Changing the interface of a minibinder against a MaoC-like protein

The starting design was a 69-residue minibinder that laid two helices against a largely loop-built surface of its target, a bacterial MaoC-like domain-containing protein. All structures and binding outcomes here were computed, and none was checked by experiment.

Target sequence: MSKTVVAPNISSLPDLVGTALGPSSWLTVSQSRIDDFARATGDDQWIHVDVERAKRESPFGQTIAHGYLTVSLASTLLPEIFRVEECSHVINYGVEKVRLKEPVYADSRMRLTGEISSVRKVSGGAARIVISLACEVEGARRAVCTAKGIYIYFP

Starting binder sequence: SDEDEDDEEFLEINRTYLRIVLAQMKKLEKQGKEDSERYKILLRWAQRLIIIIQQLEAYIARKRARQQQ

Predicted starting complex, target first:
Amino acid sequence: MSKTVVAPNISSLPDLVGTALGPSSWLTVSQSRIDDFARATGDDQWIHVDVERAKRESPFGQTIAHGYLTVSLASTLLPEIFRVEECSHVINYGVEKVRLKEPVYADSRMRLTGEISSVRKVSGGAARIVISLACEVEGARRAVCTAKGIYIYFP
Amino acid sequence: SDEDEDDEEFLEINRTYLRIVLAQMKKLEKQGKEDSERYKILLRWAQRLIIIIQQLEAYIARKRARQQQ
Repeated sequence: MSKTVVAPNISSLPDLVGTALGPSSWLTVSQSRIDDFARATGDDQWIHVDVERAKRESPFGQTIAHGYLTVSLASTLLPEIFRVEECSHVINYGVEKVRLKEPVYADSRMRLTGEISSVRKVSGGAARIVISLACEVEGARRAVCTAKGIYIYFP
Repeated sequence: SDEDEDDEEFLEINRTYLRIVLAQMKKLEKQGKEDSERYKILLRWAQRLIIIIQQLEAYIARKRARQQQ
């Protein structure tokens, strides 16, 4: 069972720099989820959504998730591994150094790990946090995606 | 440098793809399916990836040699 790192408030966040986060629970990257992402974004390339063609023609032999779906799922999994209790809301300020290292096959199980890399106070009592993120897939030889997530936590 | 790190990662990505292709080809070979359409498609992918990898290896080698001058 994964342990969530919980900060009581924003002022305590600098003390957590260097803290390892996760892993989260496993999330299935189902074909249905991939299809929904394709519909939402308009990125419906056959390698993601055409199961029968992927079996025949893809170098992977099956459909794969969009790389950006993998990055986007960090928002779903991050609260499992890190939270701030006295916080009104969190925004996704940006993402840096995204590396899409391995294909993510449809119906794979994915989880998130991370490390708090830096904390900087900003105006209004808010804090800007950089979290080094790694998405792992069951059975893959290395993290399938790494990125630096940039989040702003508001009091 | 970020450029050197990108070169190495791009090479590793292509090696990963080739490994995936070759594993599928090996499975079909064990089943006696070298004449299948799937095997022919995989062979074309493998051939393309081998060329790409060789070109990347040569590029990286040339870049390193120039950096040592």

Along helix 1, the binder's Asp2, Asp6, Glu9 and Glu12 formed salt bridges with target Lys97, Arg99, Arg142 and Arg141, respectively. Farther on, binder Tyr17, Ile20 and Val21 covered a nonpolar patch made of target Pro59, Phe60 and Pro103. Binder Gln24, together with Arg38 and Trp45 of helix 2, hydrogen-bonded to the target backbone from Arg56 to Pro59. Each step changed the template, meaning the best design so far, and was judged against it.

Were the binder to take on I13Q+I20L+R38H+I41Q, the predicted result would be a large loss of binding. Binder Arg38 had bonded to the backbone of target Arg56 and Ser58, while Ile41 rested against target Glu57. The shorter histidine probably could not span those bonds, but the variant could not be placed reliably, and the altered isoleucines may also have mattered.

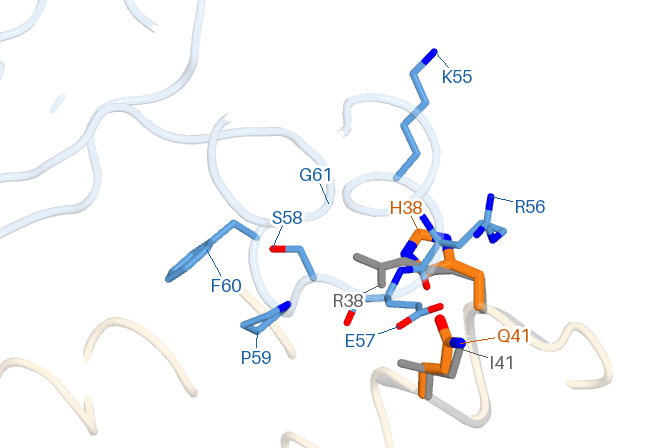
R38H+I41Q overlaid on the earlier pose near target Arg56 to Ser58, with old side chains gray, new ones orange and target residues blue. In every panel, a dashed line is a polar contact in that particular model; some don't hold up in repeat predictions, and the text doesn't count them.

What E12Y+V21I did was reduce predicted binding. Binder Tyr12 gave up the salt bridge to target Arg141 for packing against target Lys101 and Arg142 and a hydrogen bond to Glu102. Binder Ile21 met target Pro59 as valine had. The new contacts may not have repaid the lost charge pair.

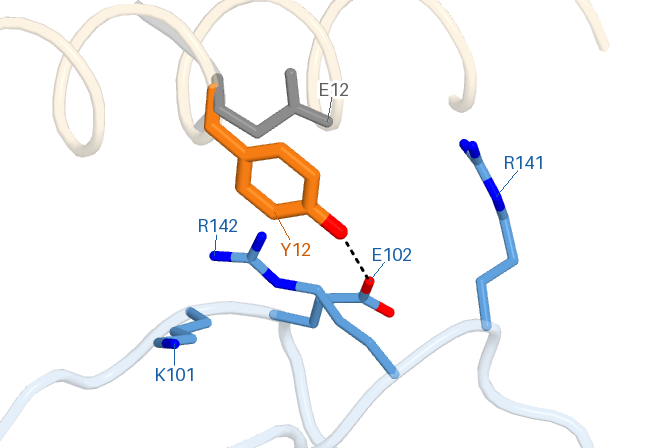
E12Y among target Lys101, Glu102, Arg141 and Arg142.

The R38Q+I41M variant was predicted to lose much of its affinity. No dependable arrangement emerged. Glutamine can donate hydrogen bonds but lacks arginine's reach and charge, so it may have held the target backbone poorly, although the flexible methionine beside target Glu57 could share the blame.

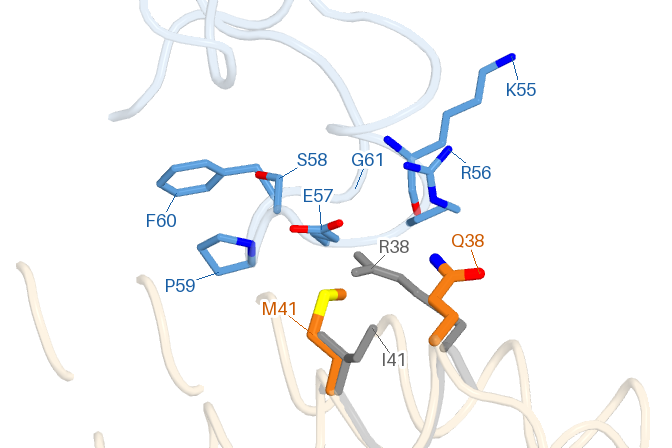
R38Q+I41M overlaid on the earlier pose beside target Arg56, Glu57 and Ser58.

As a result of E12D+L42F, computed affinity fell steeply. The binder's position became uncertain. Aspartate kept the charge that had paired with target Arg141, on a shorter arm, while phenylalanine added bulk where binder Leu42 had only grazed target Pro59. This step could not separate their effects.

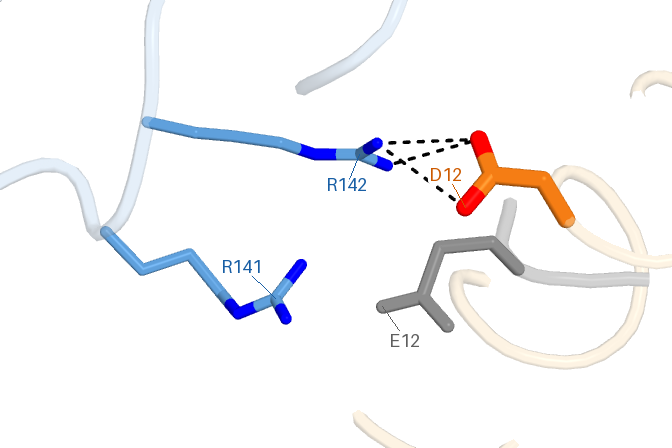
E12D beside target Arg141 and Arg142.

The binding prediction for D6N+E9M+Q24L+R38T was a heavy loss. The changes removed the acids facing target Arg99 and Arg142 and replaced both Gln24 and Arg38, the binder's donors to the backbone around target Ser58. Weakening both regions at once plausibly explained why no clear complex formed.

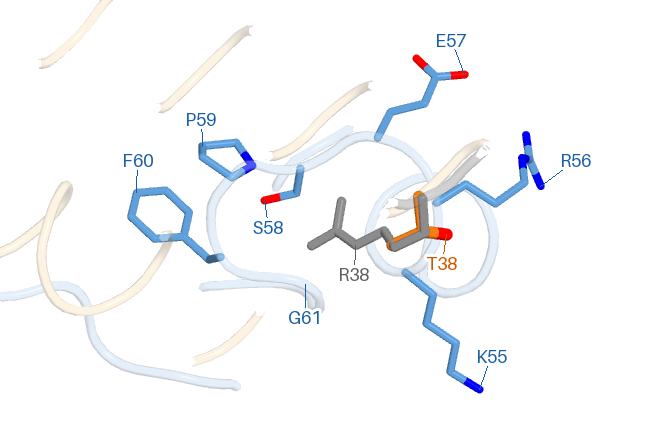
R38T overlaid on the earlier pose along target Lys55 to Gly61.

If E9N+E12F+R19K+R38H went ahead, the template was expected to remain by far the better binder. The variant found no settled position. It lacked the acids that had paired with target Arg141 and Arg142, and again lacked binder Arg38, so several causes were possible.

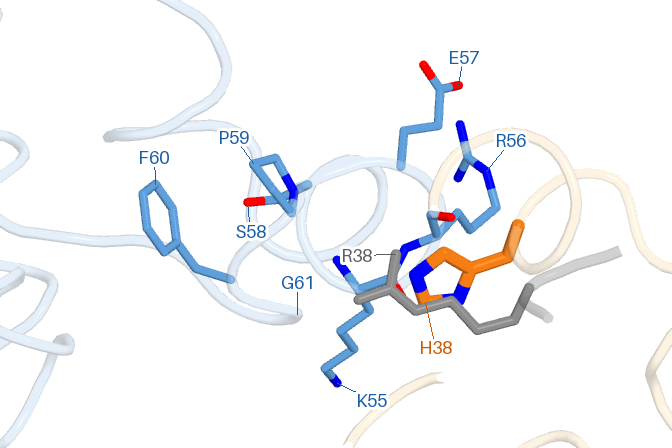
R38H near target Arg56 and Ser58.

Were the binder to adopt I20M+R38E, modelled binding would drop sharply. Glutamate cannot donate hydrogen bonds to backbone carbonyls and might be repelled by target Glu57. Methionine also replaced the branched side chain lying on target Phe60 and Pro103. Without a trustworthy structure, both explanations remained inferences.

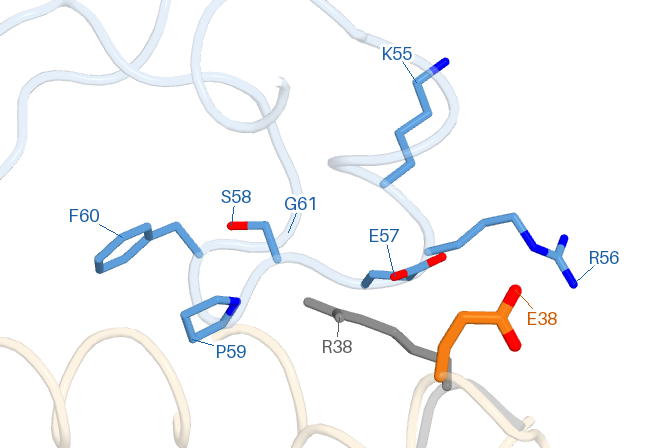
R38E near target Arg56, Glu57 and Ser58.

What E5D+E9S+E12Q+V21I did was greatly reduce predicted binding. Binder Ser9 and Gln12 merely brushed the target, and the salt bridges of the glutamates they replaced were gone. Binder Asp5 and Ile21 behaved much like their predecessors, which suggested that charge facing target Arg141 and Arg142 was the important loss.

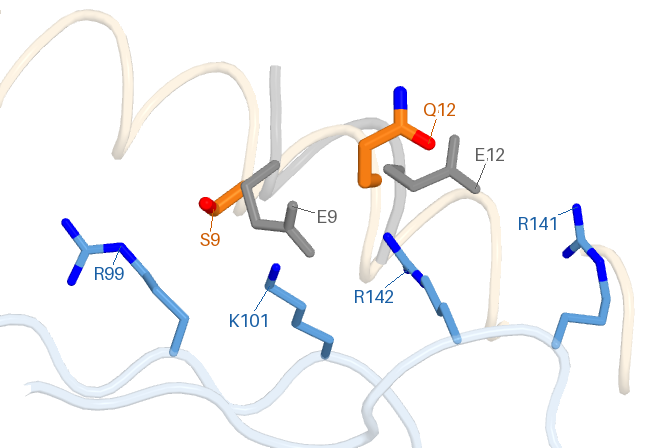
E9S+E12Q with target Arg99, Lys101, Arg141 and Arg142.

The E12R+R38N variant was expected to bind far more weakly. It could not be positioned with confidence. Arginine put a positive charge opposite target Arg141, where an acid had been, and asparagine was probably too short to replace the backbone bonds of binder Arg38.

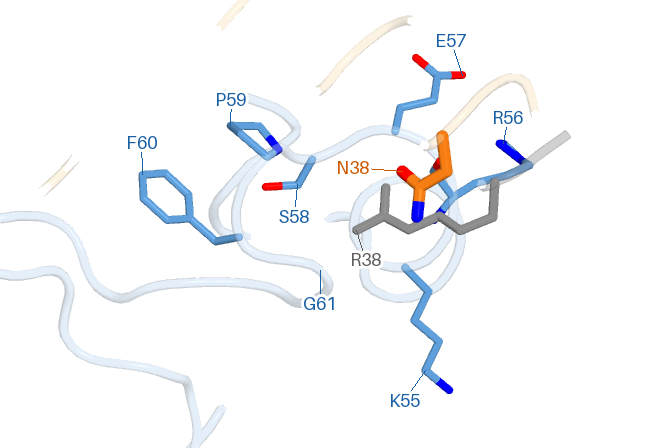
R38N alongside target Lys55 to Gly61.

As a result of E12D+L49F, predicted affinity increased, and this variant became the template. Binder Leu49 had made no lasting contact, whereas Phe49 reached target Pro59, and aromatic rings pack well against proline. Binder Asp12 paired with target Arg142 instead of Arg141. Since E12D had also accompanied L42F, the contrast pointed to the placement of the phenylalanine as decisive.

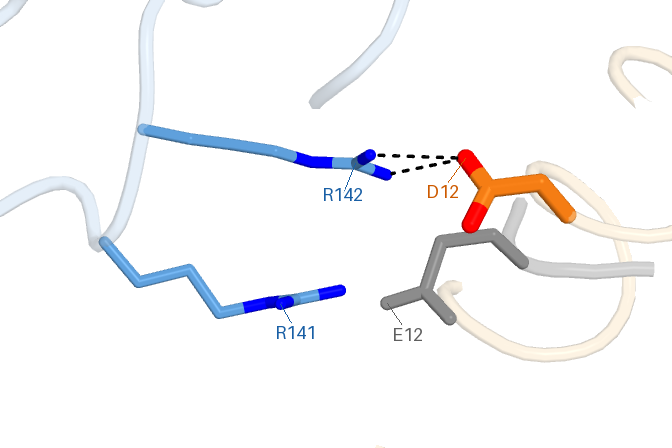
E12D with target Arg141 and Arg142.

The binding prediction for D2N+E9D+I20L+F49H was a large loss. The changes removed the acid facing target Lys97, reshaped the side chains against target Arg99 and Phe60, and offered target Pro59 a more polar ring. No reliable complex emerged to show which mattered most.

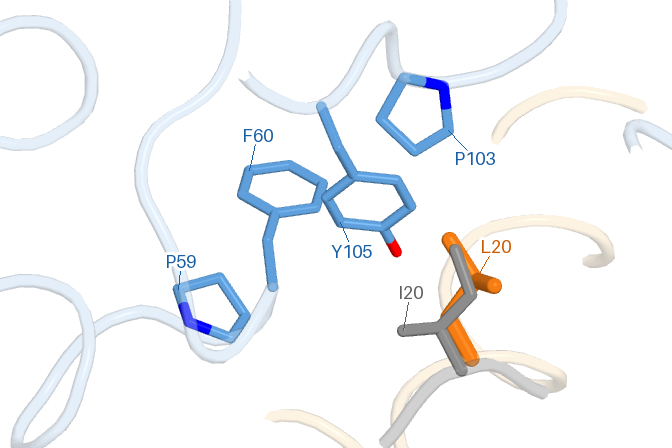
I20L near target Pro59, Phe60, Pro103 and Tyr105.

If D6N+E9A+I13L+I41V went ahead, the template was predicted to be outperformed, so all four changes were carried forward. Binder Asn6 held target Arg99 by a hydrogen bond in place of a salt bridge. Binder Ala9 lay against that arginine, as Glu9 had in the outgoing template, and Val41 still met target Glu57. Binder Leu13 touched target Lys101 more lightly than isoleucine had. These contacts did not explain the gain, but evidently not every acid was needed.

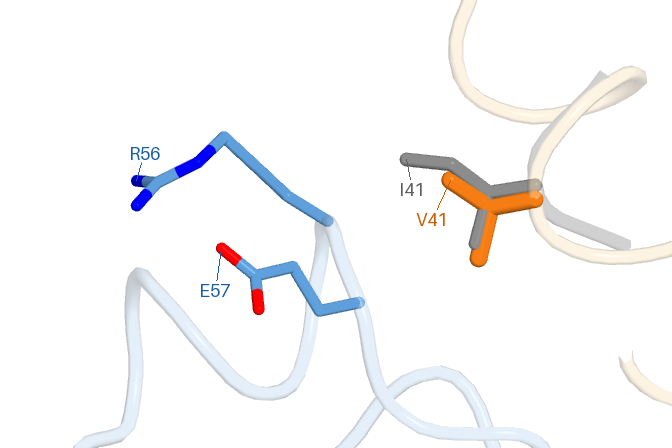
I41V beside target Arg56 and Glu57.

Were the binder to take on Q24V+L42F, the result would be a severe loss of predicted binding. Valine could not keep the hydrogen bond from binder Gln24 to the backbone of target Pro59. Binder Phe42 did press against that proline, but Arg38 lost its bonds to target Arg56 and Ser58. The added packing seemed a poor exchange for this polar network.

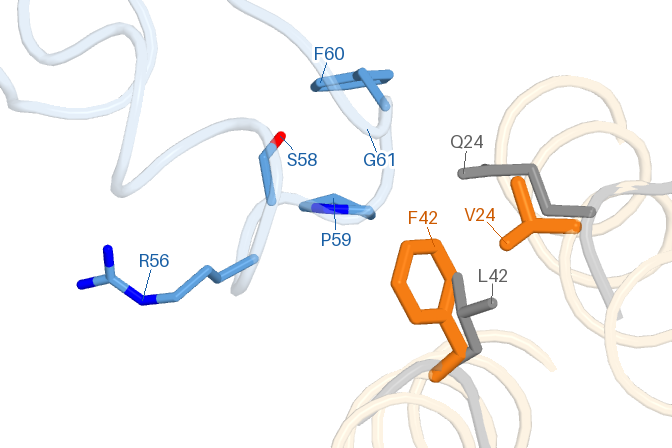
Q24V+L42F around target Arg56, Ser58 and Pro59.

What L13A+Y17F+Q24S+W45D did was cut modelled binding drastically. Binder Trp45 had both covered target Pro59 and bonded to the backbone of target Glu57, and a small, acidic aspartate suited neither job. With binder Gln24 also shortened and no credible placement found, the loss could not be assigned to one change.

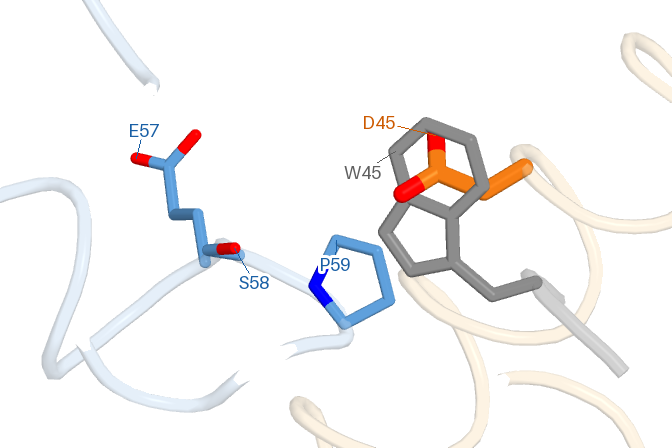
W45D beside target Glu57, Ser58 and Pro59.

The T16Y+Q24P variant was predicted to lose a great deal of affinity. Binder Tyr16 exchanged threonine's hydrogen bond to target Arg142 for packing against target Glu102 and Pro103. Binder Pro24 lost the bond to target Pro59 and, having no backbone amide hydrogen, may also have strained helix 1.

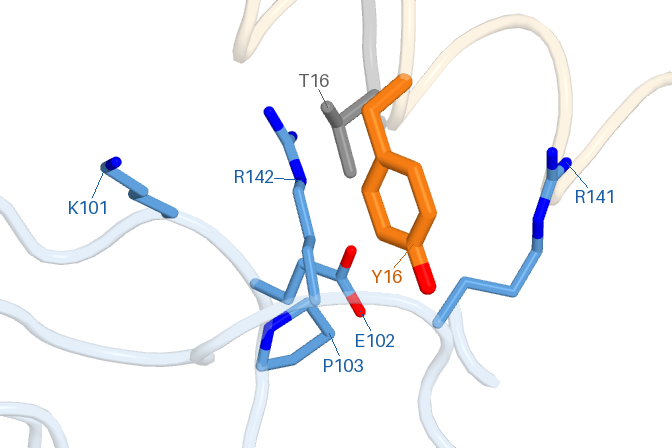
T16Y among target Glu102, Pro103 and Arg142.

As a result of D2H+I20F+Q24F+F49W, computed affinity decreased greatly. Three larger aromatic side chains may have crowded the patch around target Pro59 and Phe60, though the binder's placement was too uncertain to tell. The acid facing target Lys97 and the amide of binder Gln24 were also gone.

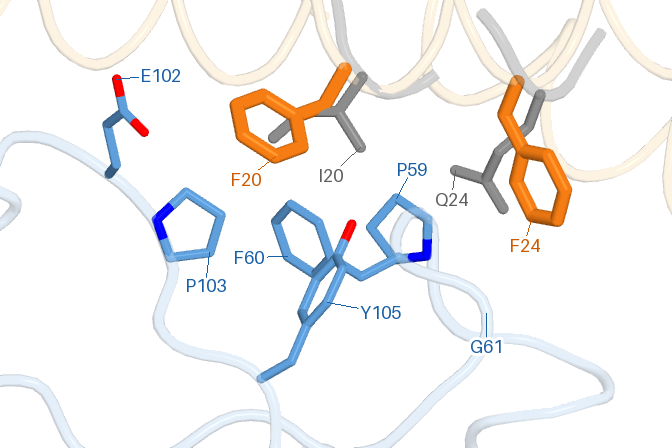
I20F+Q24F near target Pro59, Phe60 and Pro103.

The binding prediction for D2Q+Y17L+R19Y+W45Y was a loss. Binder Tyr45 preserved tryptophan's backbone bond and packing, and Leu17 still met target Phe60. However, the salt bridges from binder Asp2 to target Lys97 and from binder Arg19 to target Glu102 disappeared. Binder Ile20 and Phe49 also came off target Phe60 and Pro59, respectively, so both charge and fit may have suffered.

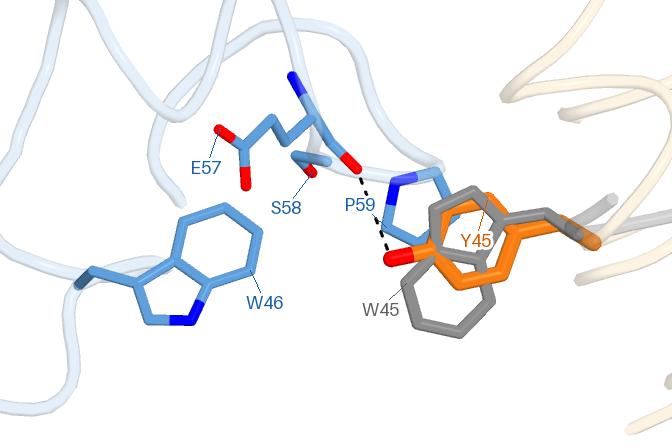
W45Y with target Trp46, Glu57, Ser58 and Pro59.

If E5D+F49S went ahead, the template was expected to stay the better binder. Binder Asp5 kept the salt bridge that Glu5 by then made with target Lys97, but Ser49 no longer reached target Pro59. The missing ring was therefore the likelier cause.

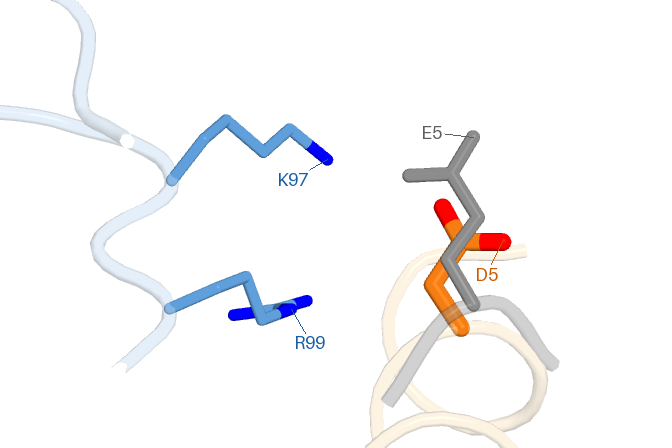
E5D beside target Lys97 and Arg99.

Were the binder to adopt E5A+Y17F, predicted binding would be about the same, so the template was retained. Binder Phe17 lay against target Phe60 as tyrosine had, while Ala5 gave up the salt bridge to target Lys97. Unless their effects cancelled, both the hydroxyl and that acid appeared dispensable.

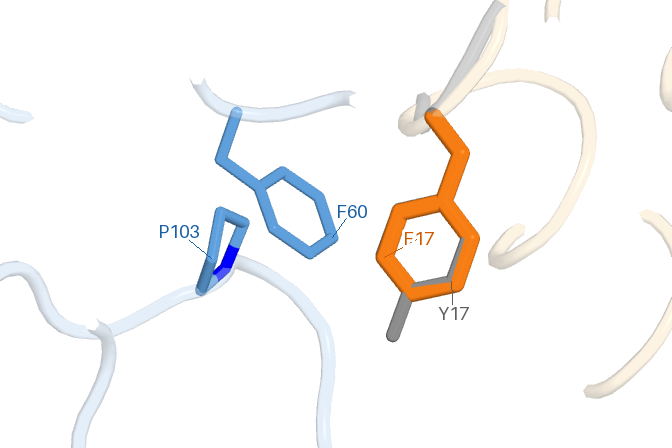
Y17F near target Phe60 and Pro103.

The best design overall carried D6N+E9A+E12D+I13L+I41V+L49F. Its interface was modelled with confidence, and it was predicted to bind far better than the start.

Final binder sequence: SDEDENDEAFLDLNRTYLRIVLAQMKKLEKQGKEDSERYKVLLRWAQRFIIIIQQLEAYIARKRARQQQ

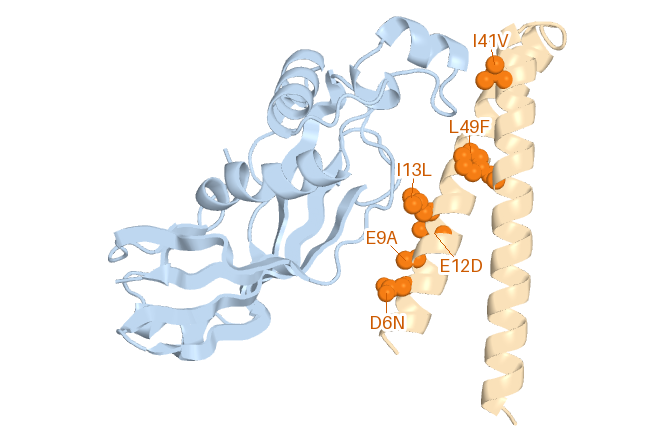
The whole final complex, with the target pale blue, the binder pale orange and side chains that differ from the start as orange spheres.

Because changes always came in groups, the role of any single position remained an inference. The predictions favored long hydrogen-bond donors facing the target backbone from Arg56 to Pro59, supplied by binder Gln24, Arg38 and Trp45. Around target Pro59, Phe60 and Pro103, they favored aromatic rings at binder positions 17, 45 and 49, with branched Ile20 and Val21. Among charges, they favored an acid at binder position 12 facing target Arg141 or Arg142 and, less certainly, binder Asp2 and Arg19 facing target Lys97 and Glu102, while binder positions 5, 6 and 9 could be neutral. They disfavored variants that replaced binder Ile20, Gln24 or Arg38, removed the acid at position 12, or put a bulky phenylalanine at position 42.